The starting design is a 77-residue helical minibinder set against a bacterial cupin domain-containing protein. All structures and outcomes described here are computational predictions, and none has been tested by experiment.

Target sequence: MSNLQFHIEPGAWQMIKNDSFSYLMGYDFQMLGWDRQAQTIDFALRFDDKGGHCQRHRHLASTTVLVMEGEQHLTEIHSSGKTTSKKRIKGEYARSDGADQNPHMERGGPDGGVVFYSCYAPDGRLFELIDDDGTIIREVTFEDMIEAWEHYQEEVRA

Starting binder: MRSRASNRFYRRFVEYARKLAAAKGKATPELLEALDEAERLLDEDAPNEVIREIVRRIEDAYGRPGLFSAIFFQYLR

The binder's first helix lies along an acidic helix of the target. Binder R8 and R12 form salt bridges in the patch made by target D144 and E147, while S6, F9 and Y10 gather around target H151. A second binder segment, R64 to Q74, hydrogen bonds to target N18, S20, Q55 and R138 and sets F73 among hydrophobic side chains. Each mutant is compared with the baseline, the best design up to that point.

## Y75P

With Y75P, in the binder's C-terminal loop, computed binding goes up. The tyrosine only grazes target M15, whereas proline rests against target Q14 and Y152. Its compact ring may fit this surface better while stiffening the loop. This mutant becomes the baseline.

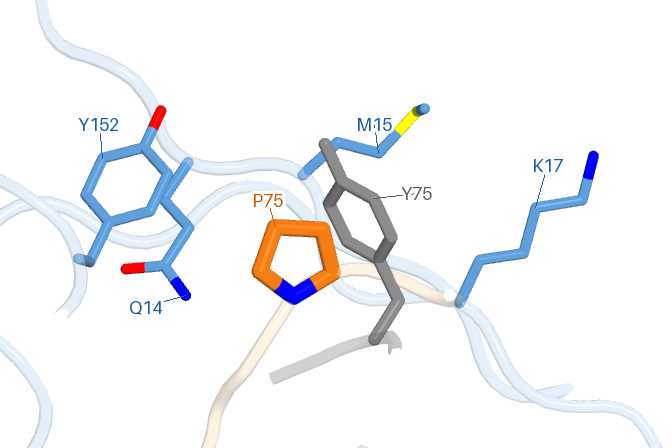
Y75P, with the old side chain in gray, the new one in orange, and target Q14, M15, K17 and Y152 in blue. These views use one predicted model apiece and draw its polar contacts as dashes; a bond that most other predictions lack is treated as absent in the text.

## R8L, K24T, Q74V and L76I

Computed binding goes down when R8L, K24T, Q74V and L76I are combined. The first helix gives up salt bridges to target E147 and D133. In the terminal loop, V74 trades a hydrogen bond to the backbone of target A148 for contact with target H151, and I76 loses hold of target K17. Any of these losses could contribute, and none of the mutations is kept.

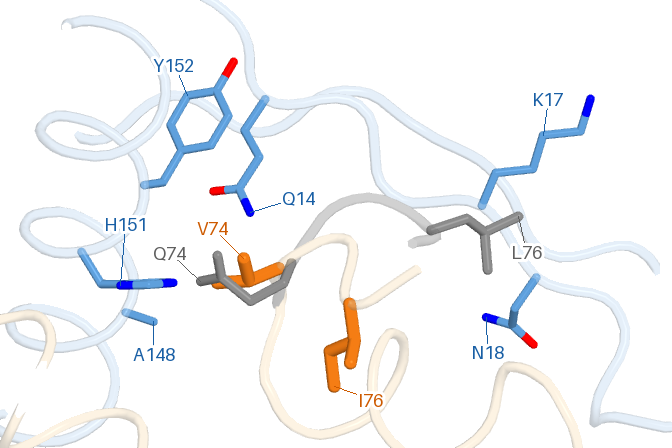
Q74V and L76I with target K17, A148 and H151.

## Q74M

Q74M leaves computed binding about the same. Methionine cannot reproduce the glutamine's hydrogen bond to the backbone of target A148, and it only brushes target I16. That bond therefore seems to contribute little. The baseline retains Q74.

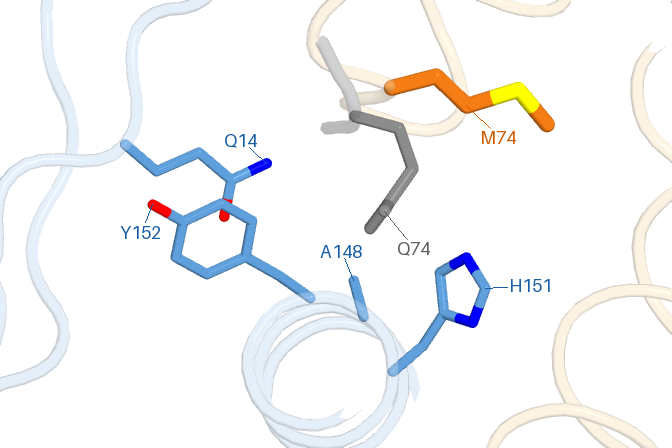
Q74M with target Q14, A148, H151 and Y152.

## S6Q

S6Q, early in the first helix, sends computed binding down. Serine hydrogen bonds to target H151 and E154, while glutamine lies against both and bonds to target E155 instead. The spacing appears to suit a short polar side chain, and S6 stays.

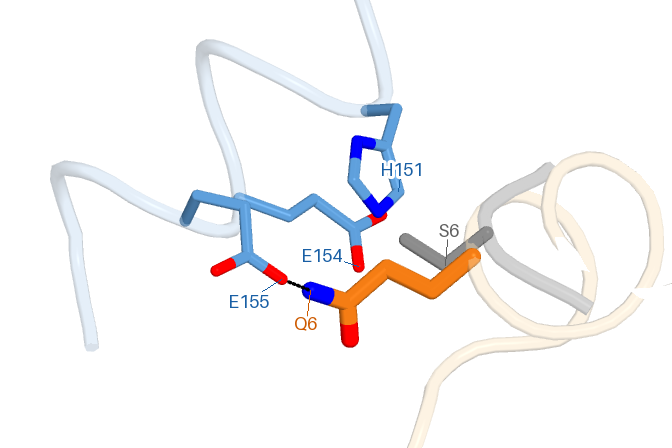
S6Q beside target H151, E154 and E155.

## F9Q, L67E, L76A and R77E

Together, F9Q, L67E, L76A and R77E drive computed binding sharply down. In the fourth helix, L67 had covered target F21 and I137; glutamate loses those contacts and brings a like charge close to target D131. Q9 still touches target A148 and H151, A76 meets target M15, and E77 finds no stable partner. The binder shifts. Repulsion and lost hydrophobic contact are plausible causes, but the mutations cannot be separated, and all are discarded.

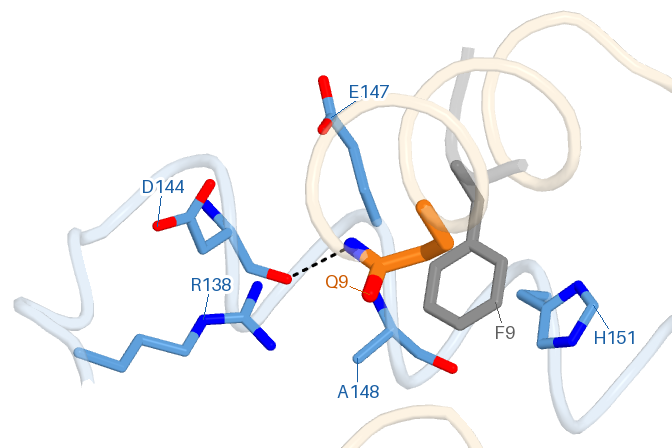
F9Q with target D144, E147, A148 and H151.

## A5H and I71E

Computed binding falls steeply for the mutant carrying A5H and I71E. H5 makes fuller contact with target E150 than alanine does. In the fourth helix, I71 had nestled against target L129, I137 and R138, with a backbone hydrogen bond to the last. Glutamate ends up beside target I16 and M25 in a shifted complex. A charge in such nonpolar surroundings is probably costly, although this pair does not isolate it. Neither mutation is retained.

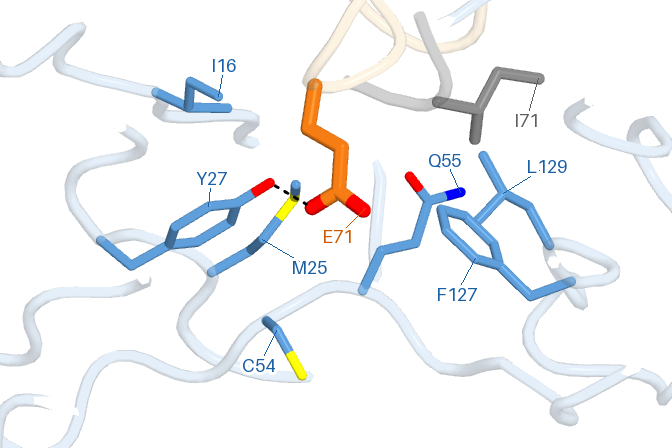
I71E with target I16, M25 and L129, the old binder overlaid on the new pose.

## A23K, R57K, F68H and F72M

The combination of A23K, R57K, F68H and F72M takes computed binding up. Unlike alanine, K23 reaches from the first helix to touch target T135 and hydrogen bond to the backbone of target I136. Its neighbour K24 regains a salt bridge to target D131. Binder positions 57 and 68 make no lasting contact before or after, and M72 touches target R138 more lightly than phenylalanine does. No single mutation can be credited, and all four enter the baseline.

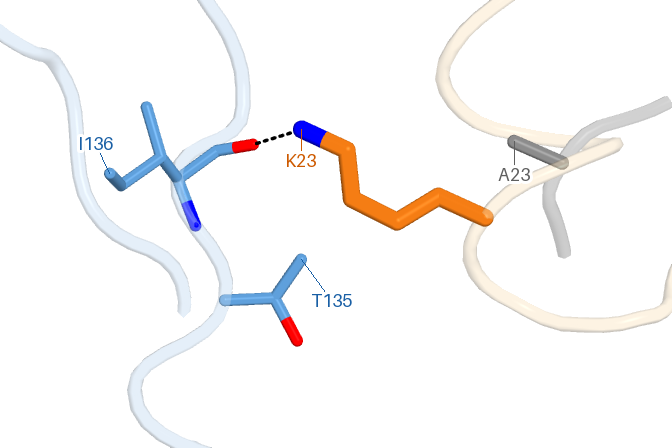
A23K beside target T135 and I136.

## R52K

Computed binding holds roughly level with R52K, in the third helix. Lysine forms a salt bridge with target E155, which the baseline arginine only skims, but binder K23 loses its contact with target T135. The effects may cancel, or both may be minor. R52 remains.

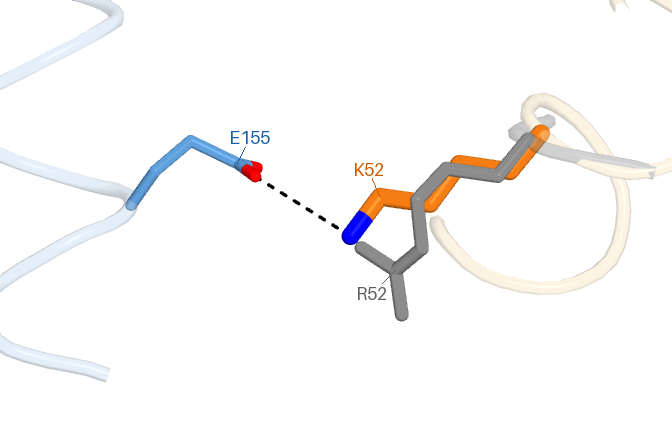
R52K beside target E155.

## R12L

R12L makes no appreciable difference to computed binding. Salt bridges from the first helix to target D144 and E147 give way to simple contact with D144, and binder A5 now touches target E147. The bridges seem dispensable, perhaps because pairing these charges barely repays the cost of removing their water. The baseline is unchanged.

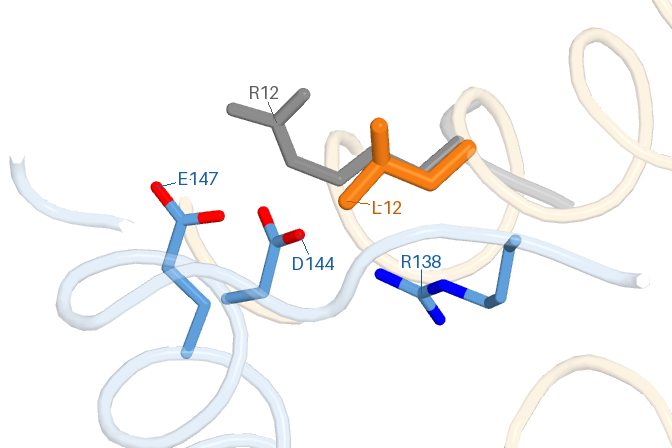
R12L with target R138, D144 and E147.

## K23L

After K23L, computed binding is essentially unchanged. Leucine loses the hydrogen bond to the backbone of target I136 and makes only glancing contact with that residue and target T135. This suggests that the earlier four-mutation gain does not depend on the lysine's particular contacts. The baseline keeps K23.

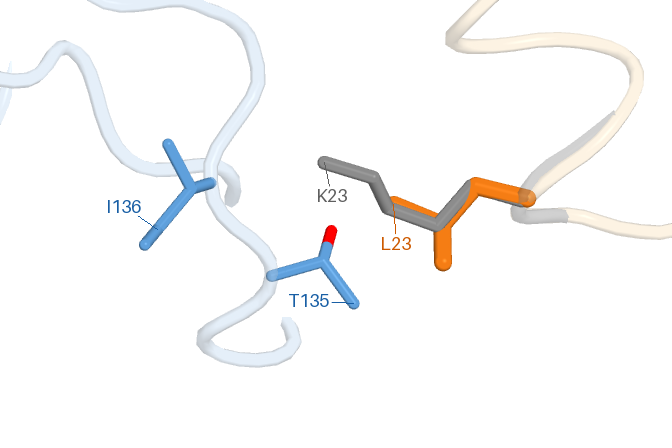
K23L beside target T135 and I136.

## S6W

S6W brings computed binding far down and is rejected. The mutant cannot be placed reliably on the target, so no new contacts can be described. As with glutamine, the likely difficulty is size, since tryptophan is much bulkier than the serine that bonds to target H151 and E154.

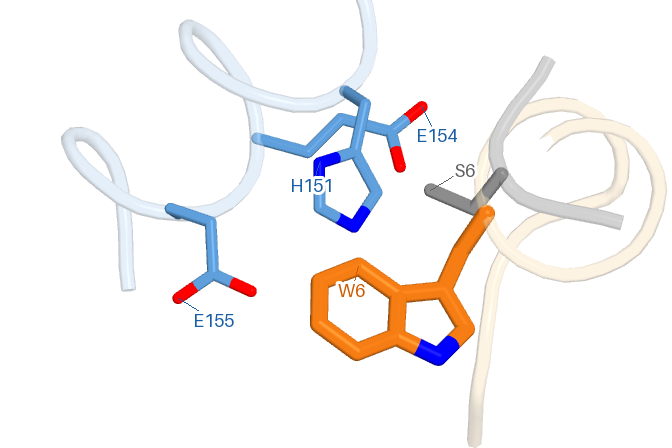
S6W with target H151, E154 and E155.

## I71E

With I71E alone, computed binding goes down sharply. Contact with target I137 and the backbone hydrogen bond to target R138 disappear, and glutamate finds no steady replacement. The binder moves, losing its links from G66 and S69 to target N18 and from R64 to target D131. Isoleucine appears to be a hydrophobic anchor for this segment, and it stays. Its loss could also account for the earlier result with A5H.

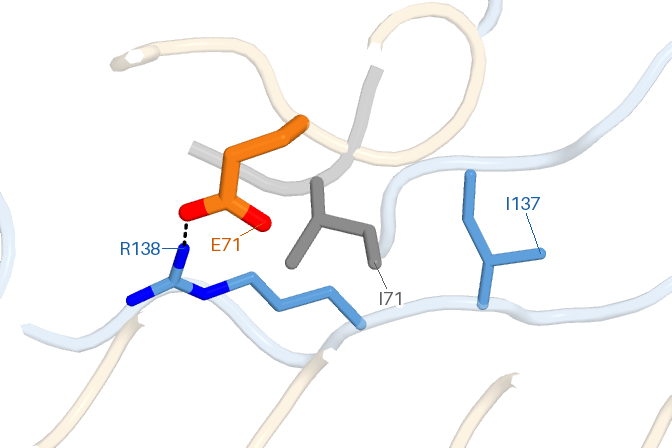
I71E with target I137 and R138.

## F9L, R12F, R52H and F73W

A large drop in computed binding follows F9L, R12F, R52H and F73W. L9 preserves contact with target A148 and H151, but F12 forms no salt bridges and H52 loses touch with target E155. In the terminal loop, W73 keeps target M145, exchanges target V140 and A148 for I16 and F29, and hydrogen bonds to target Y27. Binder S6 and Y10 also lose contacts with the target helix. The larger ring may disturb the fit, though the cause is unresolved. The baseline stands.

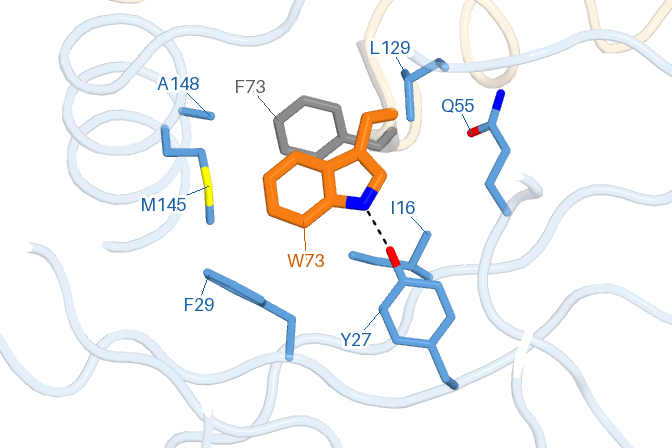
F73W among target I16, Y27, F29 and M145.

## R12M and G66L

Pairing R12M with G66L pushes computed binding far down. M12 touches target D144 without a salt bridge, much as the tolerated leucine does, so suspicion falls on G66L. Glycine's backbone hydrogen bond to target N18 is lost, the binder shifts, and R64 and S69 lose their bonds to target S20 and N18. The binder loop may need a conformation that glycine adopts more easily. Both mutations are dropped.

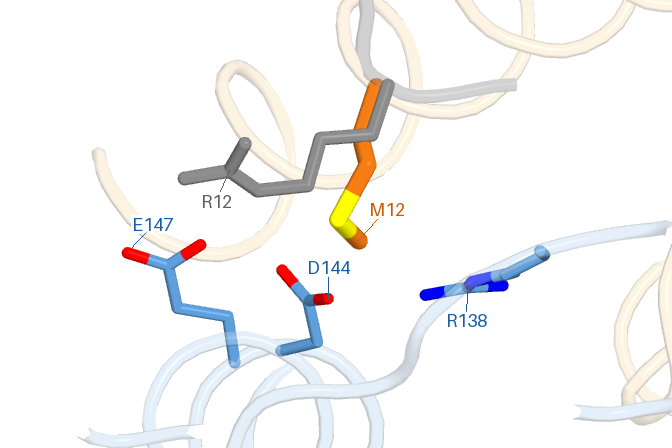
R12M with target R138, D144 and E147.

## R64L

Computed binding goes down heavily with R64L. From the loop before the fourth helix, arginine hydrogen bonds to target S20 and pairs with target D131. Leucine can do neither, and lies against target K17, N18 and D19 in a displaced complex where binder K23 and K24 also lose contacts. R64 probably helps set the binder's position, and it is retained.

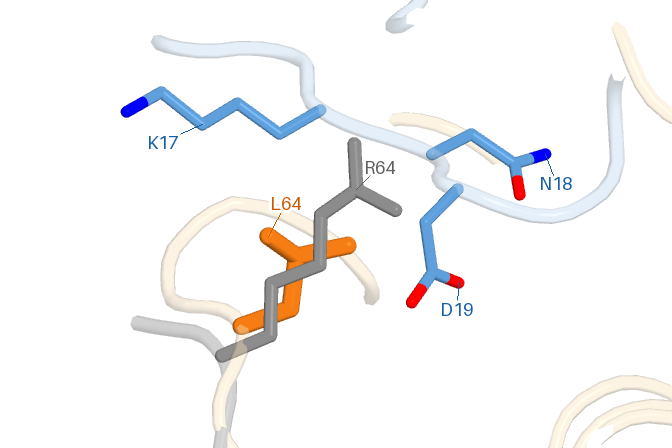
R64L with target K17, N18 and D19, the old binder overlaid on the new pose.

## R12K and F73M

When R12K and F73M are made together, computed binding goes up. K12 preserves the salt bridges to target D144 and E147. M73 settles against target F127 and L129, whereas phenylalanine lay on target V140, M145 and A148. A flexible chain may reach this hydrophobic strand surface more readily than a ring, although neither mutation is tested alone. Both are carried forward.

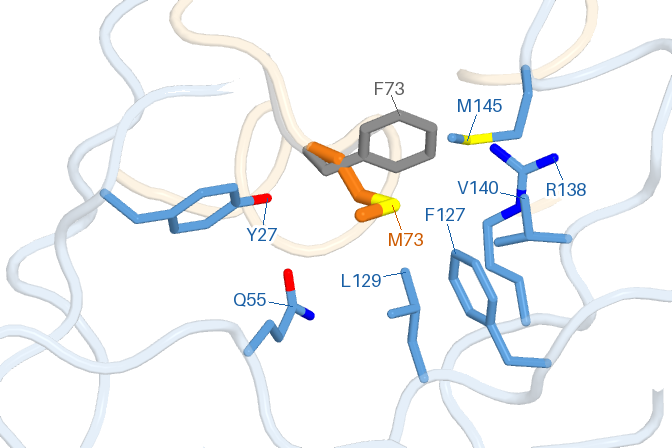
F73M among target F127, L129, V140 and M145.

## The resulting design and the target's preferences

The best design carries R12K, A23K, R57K, F68H, F72M, F73M and Y75P. Its computed binding is far above that of the starting design, and its interface is predicted with confidence.

Final binder: MRSRASNRFYRKFVEYARKLAAKKGKATPELLEALDEAERLLDEDAPNEVIREIVRKIEDAYGRPGLHSAIMMQPLR

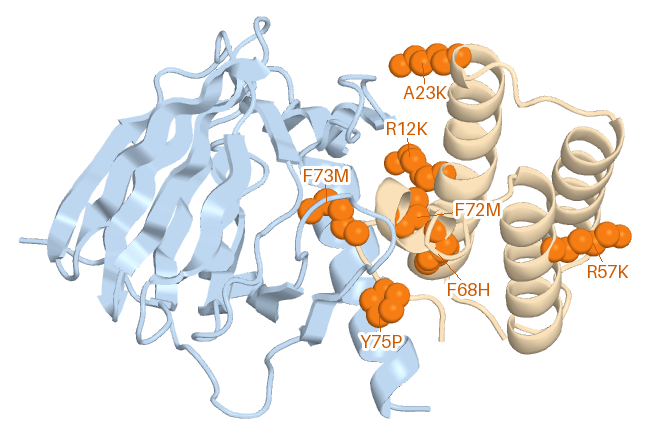
The final complex, with the target in pale blue, the binder in pale orange and the mutated side chains as orange spheres.

The predictions favor a small polar residue at binder position 6, facing target H151 and E154, an arginine at 64 spanning target S20 and D131, and a hydrophobic residue at 71 against target I137. They also prefer proline to tyrosine at 75. Less directly, the combined mutants support glycine at binder position 66, a nonpolar side chain at 67 and methionine at 73.

Binder positions 12, 23, 52 and 74 tolerate the single substitutions tried, so a visible salt bridge or hydrogen bond need not be important. For predicted binding, the changes to avoid are added bulk at position 6, negative charge on the hydrophobic face of the fourth helix, and loss of the loop's polar links to target N18, S20 and D131.